A tyrosine flanked by small side chains, with lysines, a glutamate and an arginine nearby, marks the helical binding site on the target, a DUF4142 domain-containing protein from Verrucomicrobiota. The binder is a nanobody (VHH), numbered sequentially along its chain and not by an antibody scheme. All structures and binding effects here are computed estimates that await experimental testing.

Target sequence: MKLTRLLPAALLALTPILATAANPAPASCCGQMPAGTMTCPAFAQKIAMVDLLEIQLGKVAQTNASLPATKKFGAYMVASHTEINARLAKVAAECGIPLPTQLDAPSQATLQKLSALKGPAFDKTYIPAMVAGHTQVLAMVKSFASTCPNPQMKKFAEKITPILAKHLSAAQKVQAQMQKDGLLP

Starting nanobody: QVKLEESGGGSVQTGGSLRLTCAASGRTISTYDMGWFRQAPGKEREFVSGISWYLGDTGYADSVKGRFTISRDNAKNTVDLQMNSLKPEDTAIYYCAARRGGDWTRDEEEYSYWGQGTQVTVSS

The two are predicted to dock like this:
């Protein structure tokens, strides 16, 4: 009997806008942005939140997942997002942008939900969420890179674009294998 | 702290082969990406080859593709570079390097640990 249920896209319900540290960055780093575009502080704070959540979810995956491929993907998320966040911290410091060090409420709720799952239920929730979340974040990073006037933040966005693309590809490979094995629709 | 030591360097004629080995100690390299870099006299150090820990995927500089093969042995804690069809322009000090990120990279600044290097000389 196949699971045909819709997986909640909201598992990675990261809110890009609710950053209390959205005060303007120093003019030397982020200049005035066109109306309706993501600012450098908002971008940096969103990426930091993604990193914090992906690191914590990746640690949970190593414990709670049933499949070796899911556990290994979790370890990859921990290693890679730790490096992305370290690089982000350097650029943000140069720009005077404060970064979150704790999960926001939506991210904490996502972490709690996944932490309560074990075995195949974890894998079946985590992997599709990783595909959906990385699809969304990759698109956001590409868009920001194309519009950002600040050279340092633009270089950062361009640097992490291929890294996030590799994350998405890795998640999609695990998902495809789960589909072949009848674990996902 | 991982410590890296290269071996297998030496002199060889054009068309010859050498196998470099990077032996790691202090920590297992099972969750490290490994790279080979080289520096010719008077030139900047350049990427040669890399192998990731996550999927074991490999990458090569264009100048060595098809001639060089990187491999890793986690049980022996080593990474090898098999170098075939050597050319005089392959003459350099070859360095082993390690990083944690899960993917190899061409950017030497992303590698945290470095060996001392081993000389490879290819004569006409």
């Amino acid at each position: 009997m196949k699971l045909t249920r819709l997986l909640p896209a909201a598992l990675l319900a990261l809110t890009p806008i609710l950053a209390t540290a959205a005060n303007p960055a120093p003019a030397s780093c982020c200049g005035q942005m066109p109306a309706g575009t993501m600012t450098c502080p908002a971008f940096a704070q969103k990426i930091a939140m993604v990193d914090l959540l992906e690191i914590q979810l990746g640690k949970v995956a190593q414990t709670n997942a049933s499949l070796p491929a899911t556990k290994k993907f979790g370890a990859y998320m921990v290693a890679s997002h730790t490096e992305i966040n370290a690089r982000l911290a350097k650029v943000a410091a140069e720009c005077g942008i404060p970064l979150p060090t704790q999960l926001d409420a939506p991210s904490q709720a996502t972490l709690q939900k996944l932490s309560a799952l074990k075995g195949p239920a974890f894998d079946k929730t985590y992997i599709p969420a990783m595909v959906a979340g990385h699809t969304q974040v990759l698109a956001m990073v590409k868009s920001f890179a194309s519009t950002c006037p600040n050279p340092q933040m633009k270089k950062f966005a361009e640097k992490i674009t291929p890294i996030l693309a590799k994350h998405l590809s890795a998640a999609q490979k695990v998902q495809a294998q789960m589909q072949k094995d009848g674990l996902l629709p | 702290q991982v410590k890296l030591e290269e071996s297998g360097g030496g002199s060889v004629q054009t068309g010859g082969s050498l196998r470099l080995t990077c032996a790691a100690s202090g920590r297992t390299i099972s969750t490290y990406d490994m790279g080979w870099f080289r520096q010719a006299p008077g030139k900047e150090r350049e990427f040669v080859s890399g192998i990731s820990w996550y999927l074991g995927d490999t990458g090569y500089a264009d100048s060595v593709k098809g001639r060089f093969t990187i491999s890793r042995d986690n049980a022996k804690n080593t990474v090898d570079l098999q170098m075939n069809s050597l050319k005089p322009e392959d003459t350099a000090i070859y360095y082993c390097a390690a990083r944690r990120g899960g993917d190899w990279t061409r950017d030497e600044e992303e590698y945290s640990y470095w060996g001392q290097g081993t000389q490879v000389t290819v004569s006409s």

At the start, the nanobody's CDR2 loop rests against that tyrosine, target Tyr76, and its neighbours. CDR3 supplies salt bridges, pairing binder Arg99, Asp107 and Glu110 with target Glu83, Lys159 and Arg87, respectively. Each round edits the parent sequence, meaning the best design so far.

Round 1 makes G101H in CDR3, where the glycine backbone hydrogen-bonds to target Glu83. Predicted binding is weaker, and the edit is dropped. The histidine hydrogen-bonds to target Ser80 and Arg87, and through its backbone to Tyr76, while lying against Ser80, Glu83 and Ile163. Binder Arg100 and Asp103 also find new contacts, but Arg99 loses its salt bridge to target Glu83 and Asp103 leaves target Tyr76. Accommodating the ring probably costs the loop more than it gains.

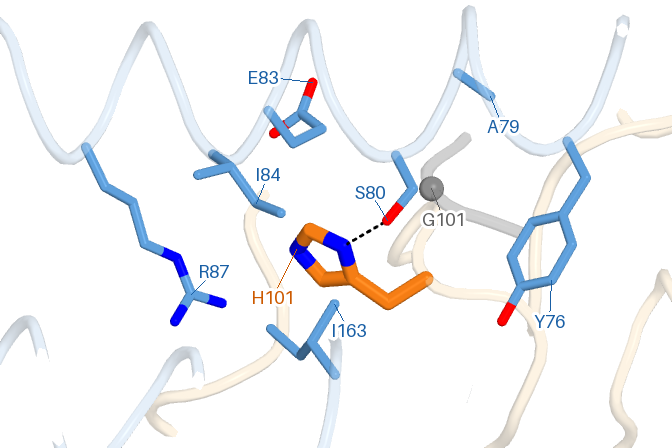
G101H, with the old side chain in gray, the new one in orange and target residues, including Tyr76, Ser80, Glu83 and Arg87, in blue. Each close-up shows one of several predicted models, with close polar atoms joined by dashes; only those that persist from model to model count as bonds in the text.

Round 2 combines D33N+E110D. Asp33 in CDR1 has no lasting target contact, while Glu110 in CDR3 pairs with target Arg87 but sits near the like charge of target Glu83. Computed binding goes up, and both edits enter the parent sequence. Asn33 stays off the target, and the shorter Asp110 keeps the salt bridge without crowding Glu83. Elsewhere, binder Gly101 and Asp103 lose their hydrogen bonds to the target, and binder Arg99 nears target Arg87. Reduced repulsion between the acids is a plausible reason, although the two edits cannot be separated.

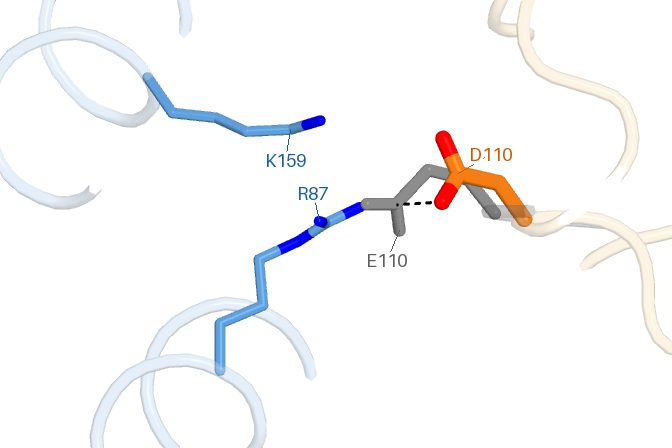
E110D with target Arg87 and Lys159.

In round 3, S52N replaces a CDR2 serine that has no persistent partner on the target. The edit is expected to help and is carried forward. The asparagine forms no stable contact either, and the rest of the interface is unchanged, so the contacts do not explain the gain.

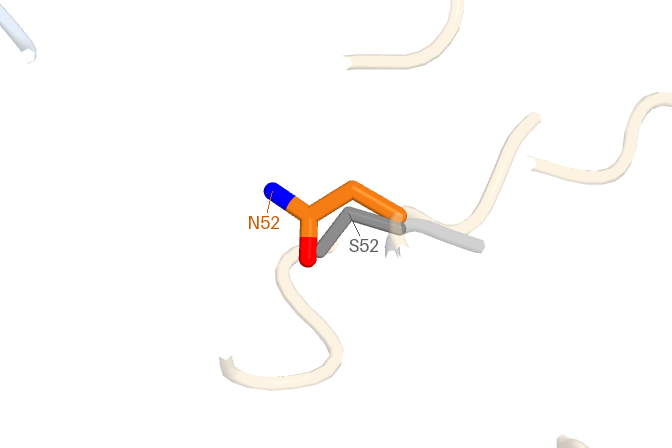
S52N, with no target residue near enough to be drawn.

Round 4 tests W53V, removing a CDR2 tryptophan that lies across target Lys72, Ala75 and Tyr76. The variant is superior by the score and becomes the parent sequence. Valine does not itself engage the target, but the nanobody shifts. Binder Tyr54 leaves target Lys72 and Phe73 for Ala75 and Ala79, and binder Leu55 settles against target Tyr76. Removing the bulky indole may let these neighbours sit better on the helix, where the small alanines leave room for a ring.

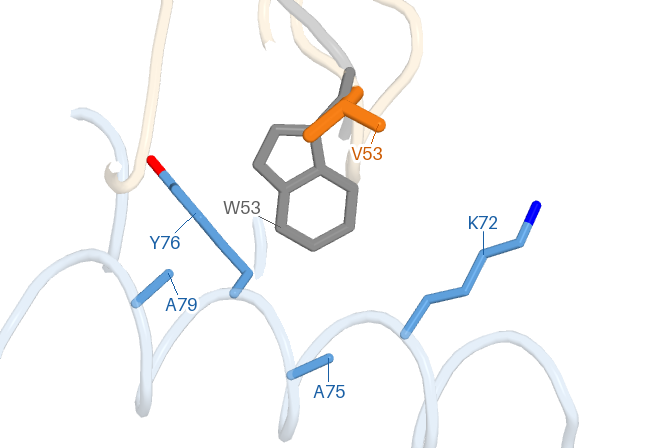
W53V beside target Lys72, Ala75, Tyr76 and Ala79.

Round 5 changes both contacting loops with Y54I+R99D. Binder Tyr54 covers target Ala75, Tyr76 and Ala79, and binder Arg99 bridges to target Glu83, close to Arg87. Computed binding goes down sharply, so the parent sequence stands. Ile54 contacts target Lys72, Ala75 and Tyr76 but not Ala79, and Asp99 finds no partner. Binder Leu55 trades target Ala170 for Lys72, while binder Asp110 pairs with target Lys159. Losing the aromatic ring, the bridge to Glu83 or both could account for the drop.

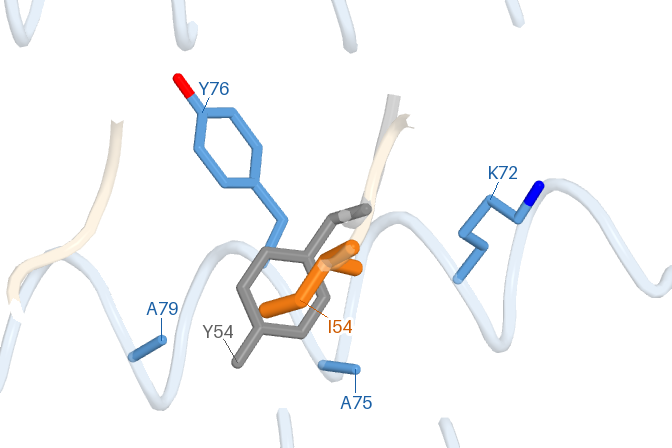
Y54I beside target Lys72, Ala75, Tyr76 and Ala79.

Round 6 introduces D110N, neutralizing a CDR3 aspartate that by now only grazes target Arg87. The result is inferior by the score and is set aside. Asn110 has no regular contact, and nothing else changes at the interface. Since the amide is about the size of the acid, the loss may reflect longer-range attraction between a negative charge and target Arg87 or Lys159.

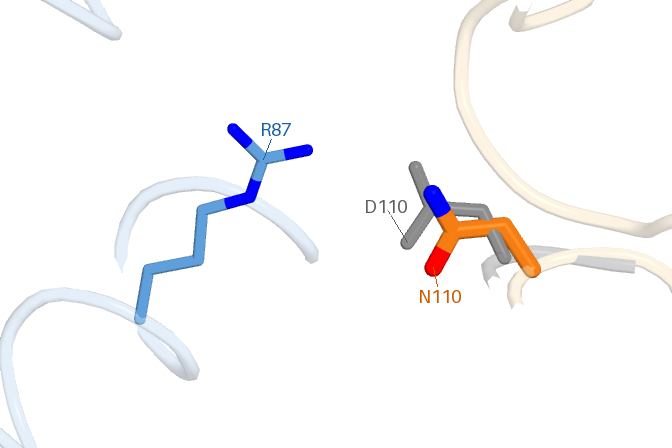
D110N with target Arg87.

Round 7 applies Y54L+R99S to the tyrosine resting on target Ala75, Tyr76 and Ala79 and the arginine paired with target Glu83. Predicted binding is much weaker, and neither edit is kept. The nanobody repositions, with Leu54 against target Lys72, Ala75 and Tyr76 and Ser99 out of contact. The backbone of binder Gly102 switches from target Glu83 to Tyr76 and Ser80, binder Leu55 leaves target Ala170, and binder Asp110 again pairs with target Lys159. Serine is neutral, so a large drop does not require an acid at position 99. The missing ring and salt bridge remain the likely causes, in unknown proportion.

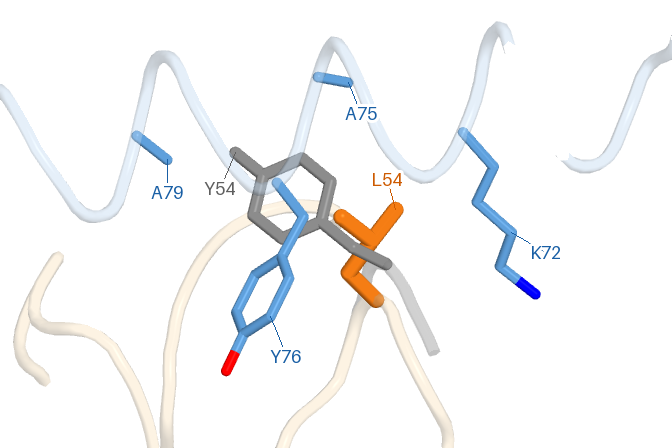
Y54L beside target Lys72, Ala75, Tyr76 and Ala79.

In round 8, D103E lengthens a CDR3 aspartate that leans on target Lys166 and forms a salt bridge with it. This edit is expected to hurt and is not retained. Glutamate preserves both interactions and adds a hydrogen bond to target Tyr76, while binder Leu55 also reaches Lys166. The contacts give no clear reason for the loss, though a longer, more flexible side chain may cost more to hold in place.

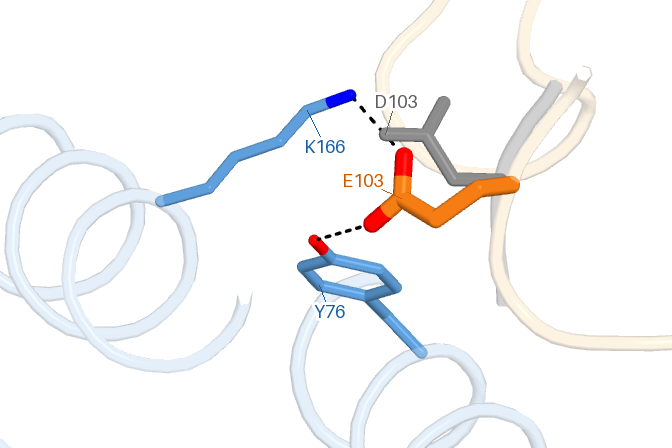
D103E with target Tyr76 and Lys166.

Round 9 makes G101I at a CDR3 glycine that now just brushes target Ala79 and Glu83. Computed binding goes down, and glycine stays. Isoleucine presses against Glu83, and the backbone of binder Gly102 exchanges its hydrogen bond to that residue for one to the backbone of target Ala79. Binder Asp103 regains target Tyr76, but binder Leu55 loses target Ala170. As with histidine, adding a side chain seems to unsettle the surrounding interface.

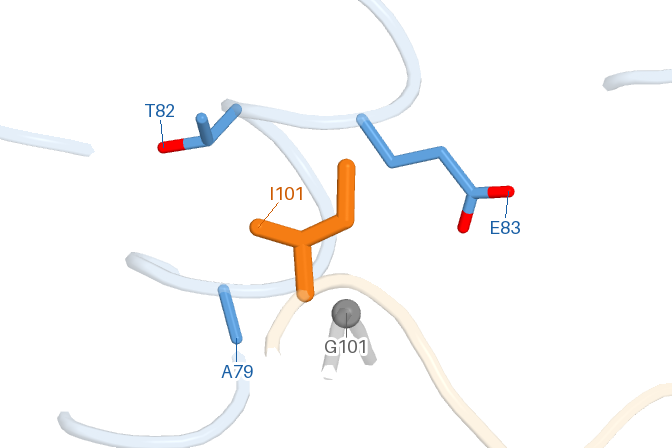
G101I with target Ala79, Thr82 and Glu83.

Round 10 moves to the adjacent glycine with G102R. In the parent sequence, its backbone hydrogen-bonds to target Glu83. By the score the variant is far inferior, and it is discarded. The arginine lies along target Ser80, Glu83 and Ile163 and forms a salt bridge with Glu83, but it also approaches the positive target Arg87, and binder Arg99 loses its own bridge. The edit appears to replace an existing ion pair while adding repulsion and sacrificing glycine's backbone freedom.

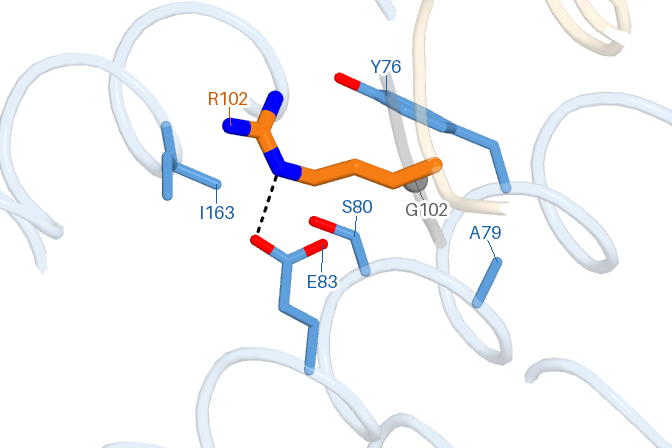
G102R among target Tyr76, Ala79, Ser80, Glu83 and Ile163.

Round 11 uses D103R to reverse the charge of the aspartate paired with target Lys166. Predicted binding is far weaker, leaving the parent sequence unchanged. The variant cannot be placed reliably on the target, so its contacts are unknown. A reasonable inference is that a long, positive side chain facing the lysine turns attraction into repulsion.

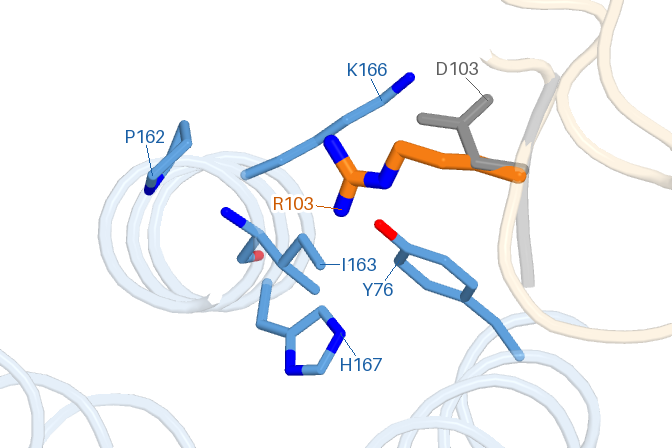
D103R overlaid on the parent sequence's pose, with target Tyr76, Pro162, Ile163, Lys166 and His167.

Round 12 pairs N52S+R100K. Binder Asn52 lies at the very edge of contact with target Tyr76 and Lys166, and Arg100 in CDR3 has no consistent partner. Together the edits are expected to hurt, and both are dropped. Neither new residue holds the target. Binder Leu55 moves from target Ala170 to Lys166, and binder Gly102 loses its hydrogen bond to target Glu83. The outcome agrees with round 3, which favors asparagine over serine, but the lysine may also contribute.

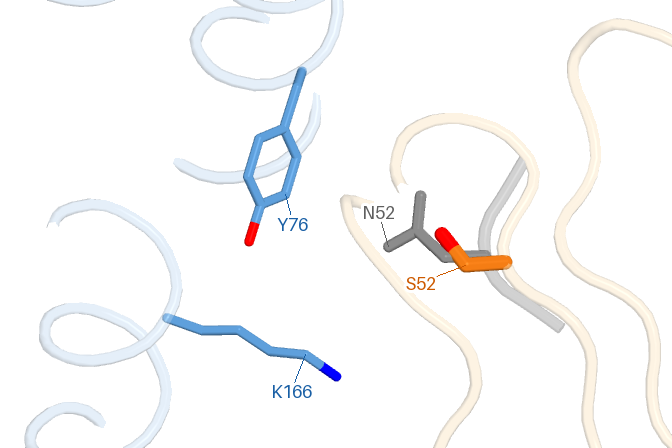
N52S with target Tyr76 and Lys166.

Round 13 edits the same asparagine, on the fringe of target Tyr76 and Lys166, with N52T alone. Computed binding goes down steeply, and asparagine is retained. Threonine makes no lasting contact, and no other interaction changes to explain the drop. Its branched side chain might alter the shape of CDR2.

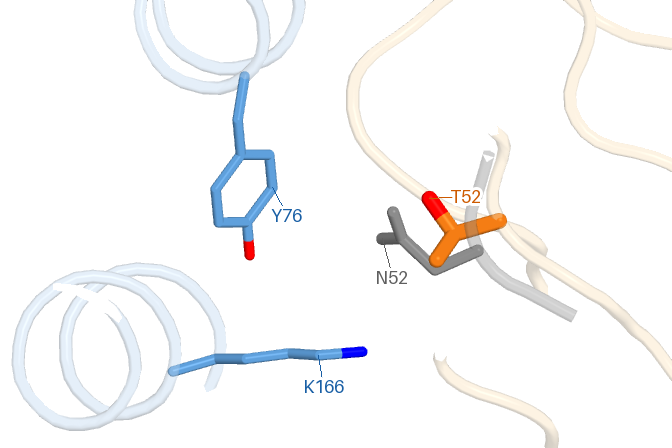
N52T with target Tyr76 and Lys166.

In round 14, N52D swaps the amide that skims target Tyr76 and Lys166 for an acid of similar shape. The edit is expected to hurt considerably and is not adopted. Aspartate forms no stable contact, even with the lysine nearby, so the contacts again offer no explanation. Taken with serine and threonine, it suggests that the asparagine amide supports the loop's conformation.

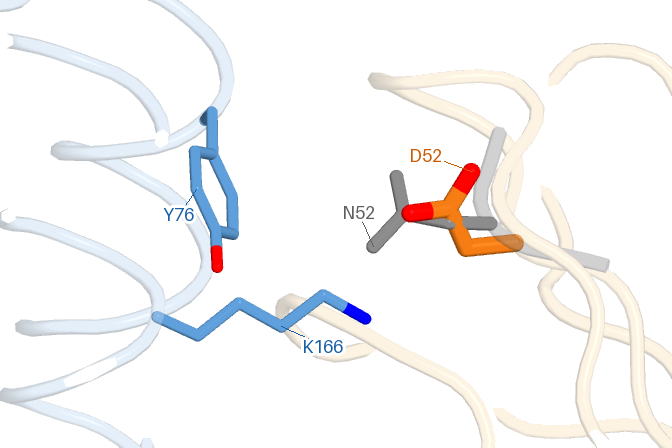
N52D with target Tyr76 and Lys166.

Round 15 tries G101N, placing a polar side chain where glycine lightly touches target Ala79 and Glu83. Predicted binding is weaker, and the parent sequence is kept. Asparagine rests on Glu83, binder Asp103 regains target Tyr76 and binder Asp110 bridges to target Lys159, while binder Leu55 loses target Ala170. Aromatic, aliphatic and amide side chains all fall short here, which points to a need for glycine's small size or flexibility.

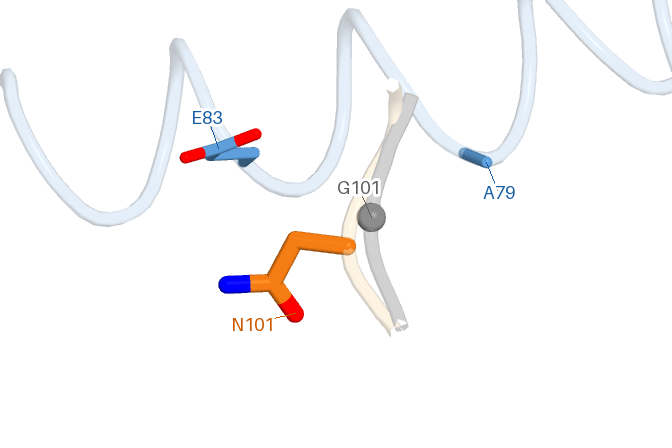
G101N with target Ala79 and Glu83.

The best design overall is the one from round 4, carrying D33N+S52N+W53V+E110D. Its predicted binding is much stronger than that of the starting nanobody, and its interface is modelled with confidence.

Final nanobody: QVKLEESGGGSVQTGGSLRLTCAASGRTISTYNMGWFRQAPGKEREFVSGINVYLGDTGYADSVKGRFTISRDNAKNTVDLQMNSLKPEDTAIYYCAARRGGDWTRDEEDYSYWGQGTQVTVSS

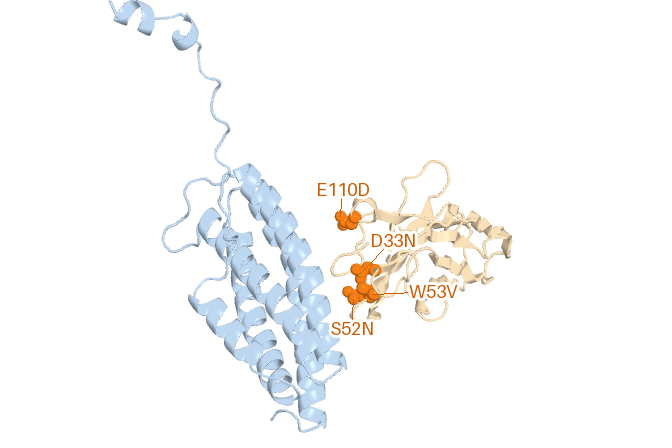
The whole final complex, with the target in pale blue, the binder in pale orange and the side chains that differ from the start as orange spheres.

The predictions favor a binder that covers the area around target Tyr76 with nonpolar surface and matches the surrounding charges. In CDR2, this means Tyr54 over target Ala75, Tyr76 and Ala79, and Leu55 against target Tyr76 and Ala170. Beside them, valine is preferred to tryptophan at binder position 53, and asparagine to serine, threonine or aspartate at 52, although neither makes much contact. The salt bridges join binder Arg99 to target Glu83, binder Asp57 and Asp103 to target Lys166, and binder Asp107 to target Lys159. The roles of binder Leu55, Asp57 and Asp107 rest on the modelled structure alone, since no round edits them.

In CDR3, the predictions favor short acids at 103 and 110 and glycines at 101 and 102, the latter offering its backbone to target Glu83. They disfavor adding side chains at those glycines, lengthening or reversing the charge of binder Asp103, neutralizing binder Asp110, and replacing binder Tyr54 and Arg99 together. Extra contacts are a poor guide at this site, where several edits that add them still lower computed binding.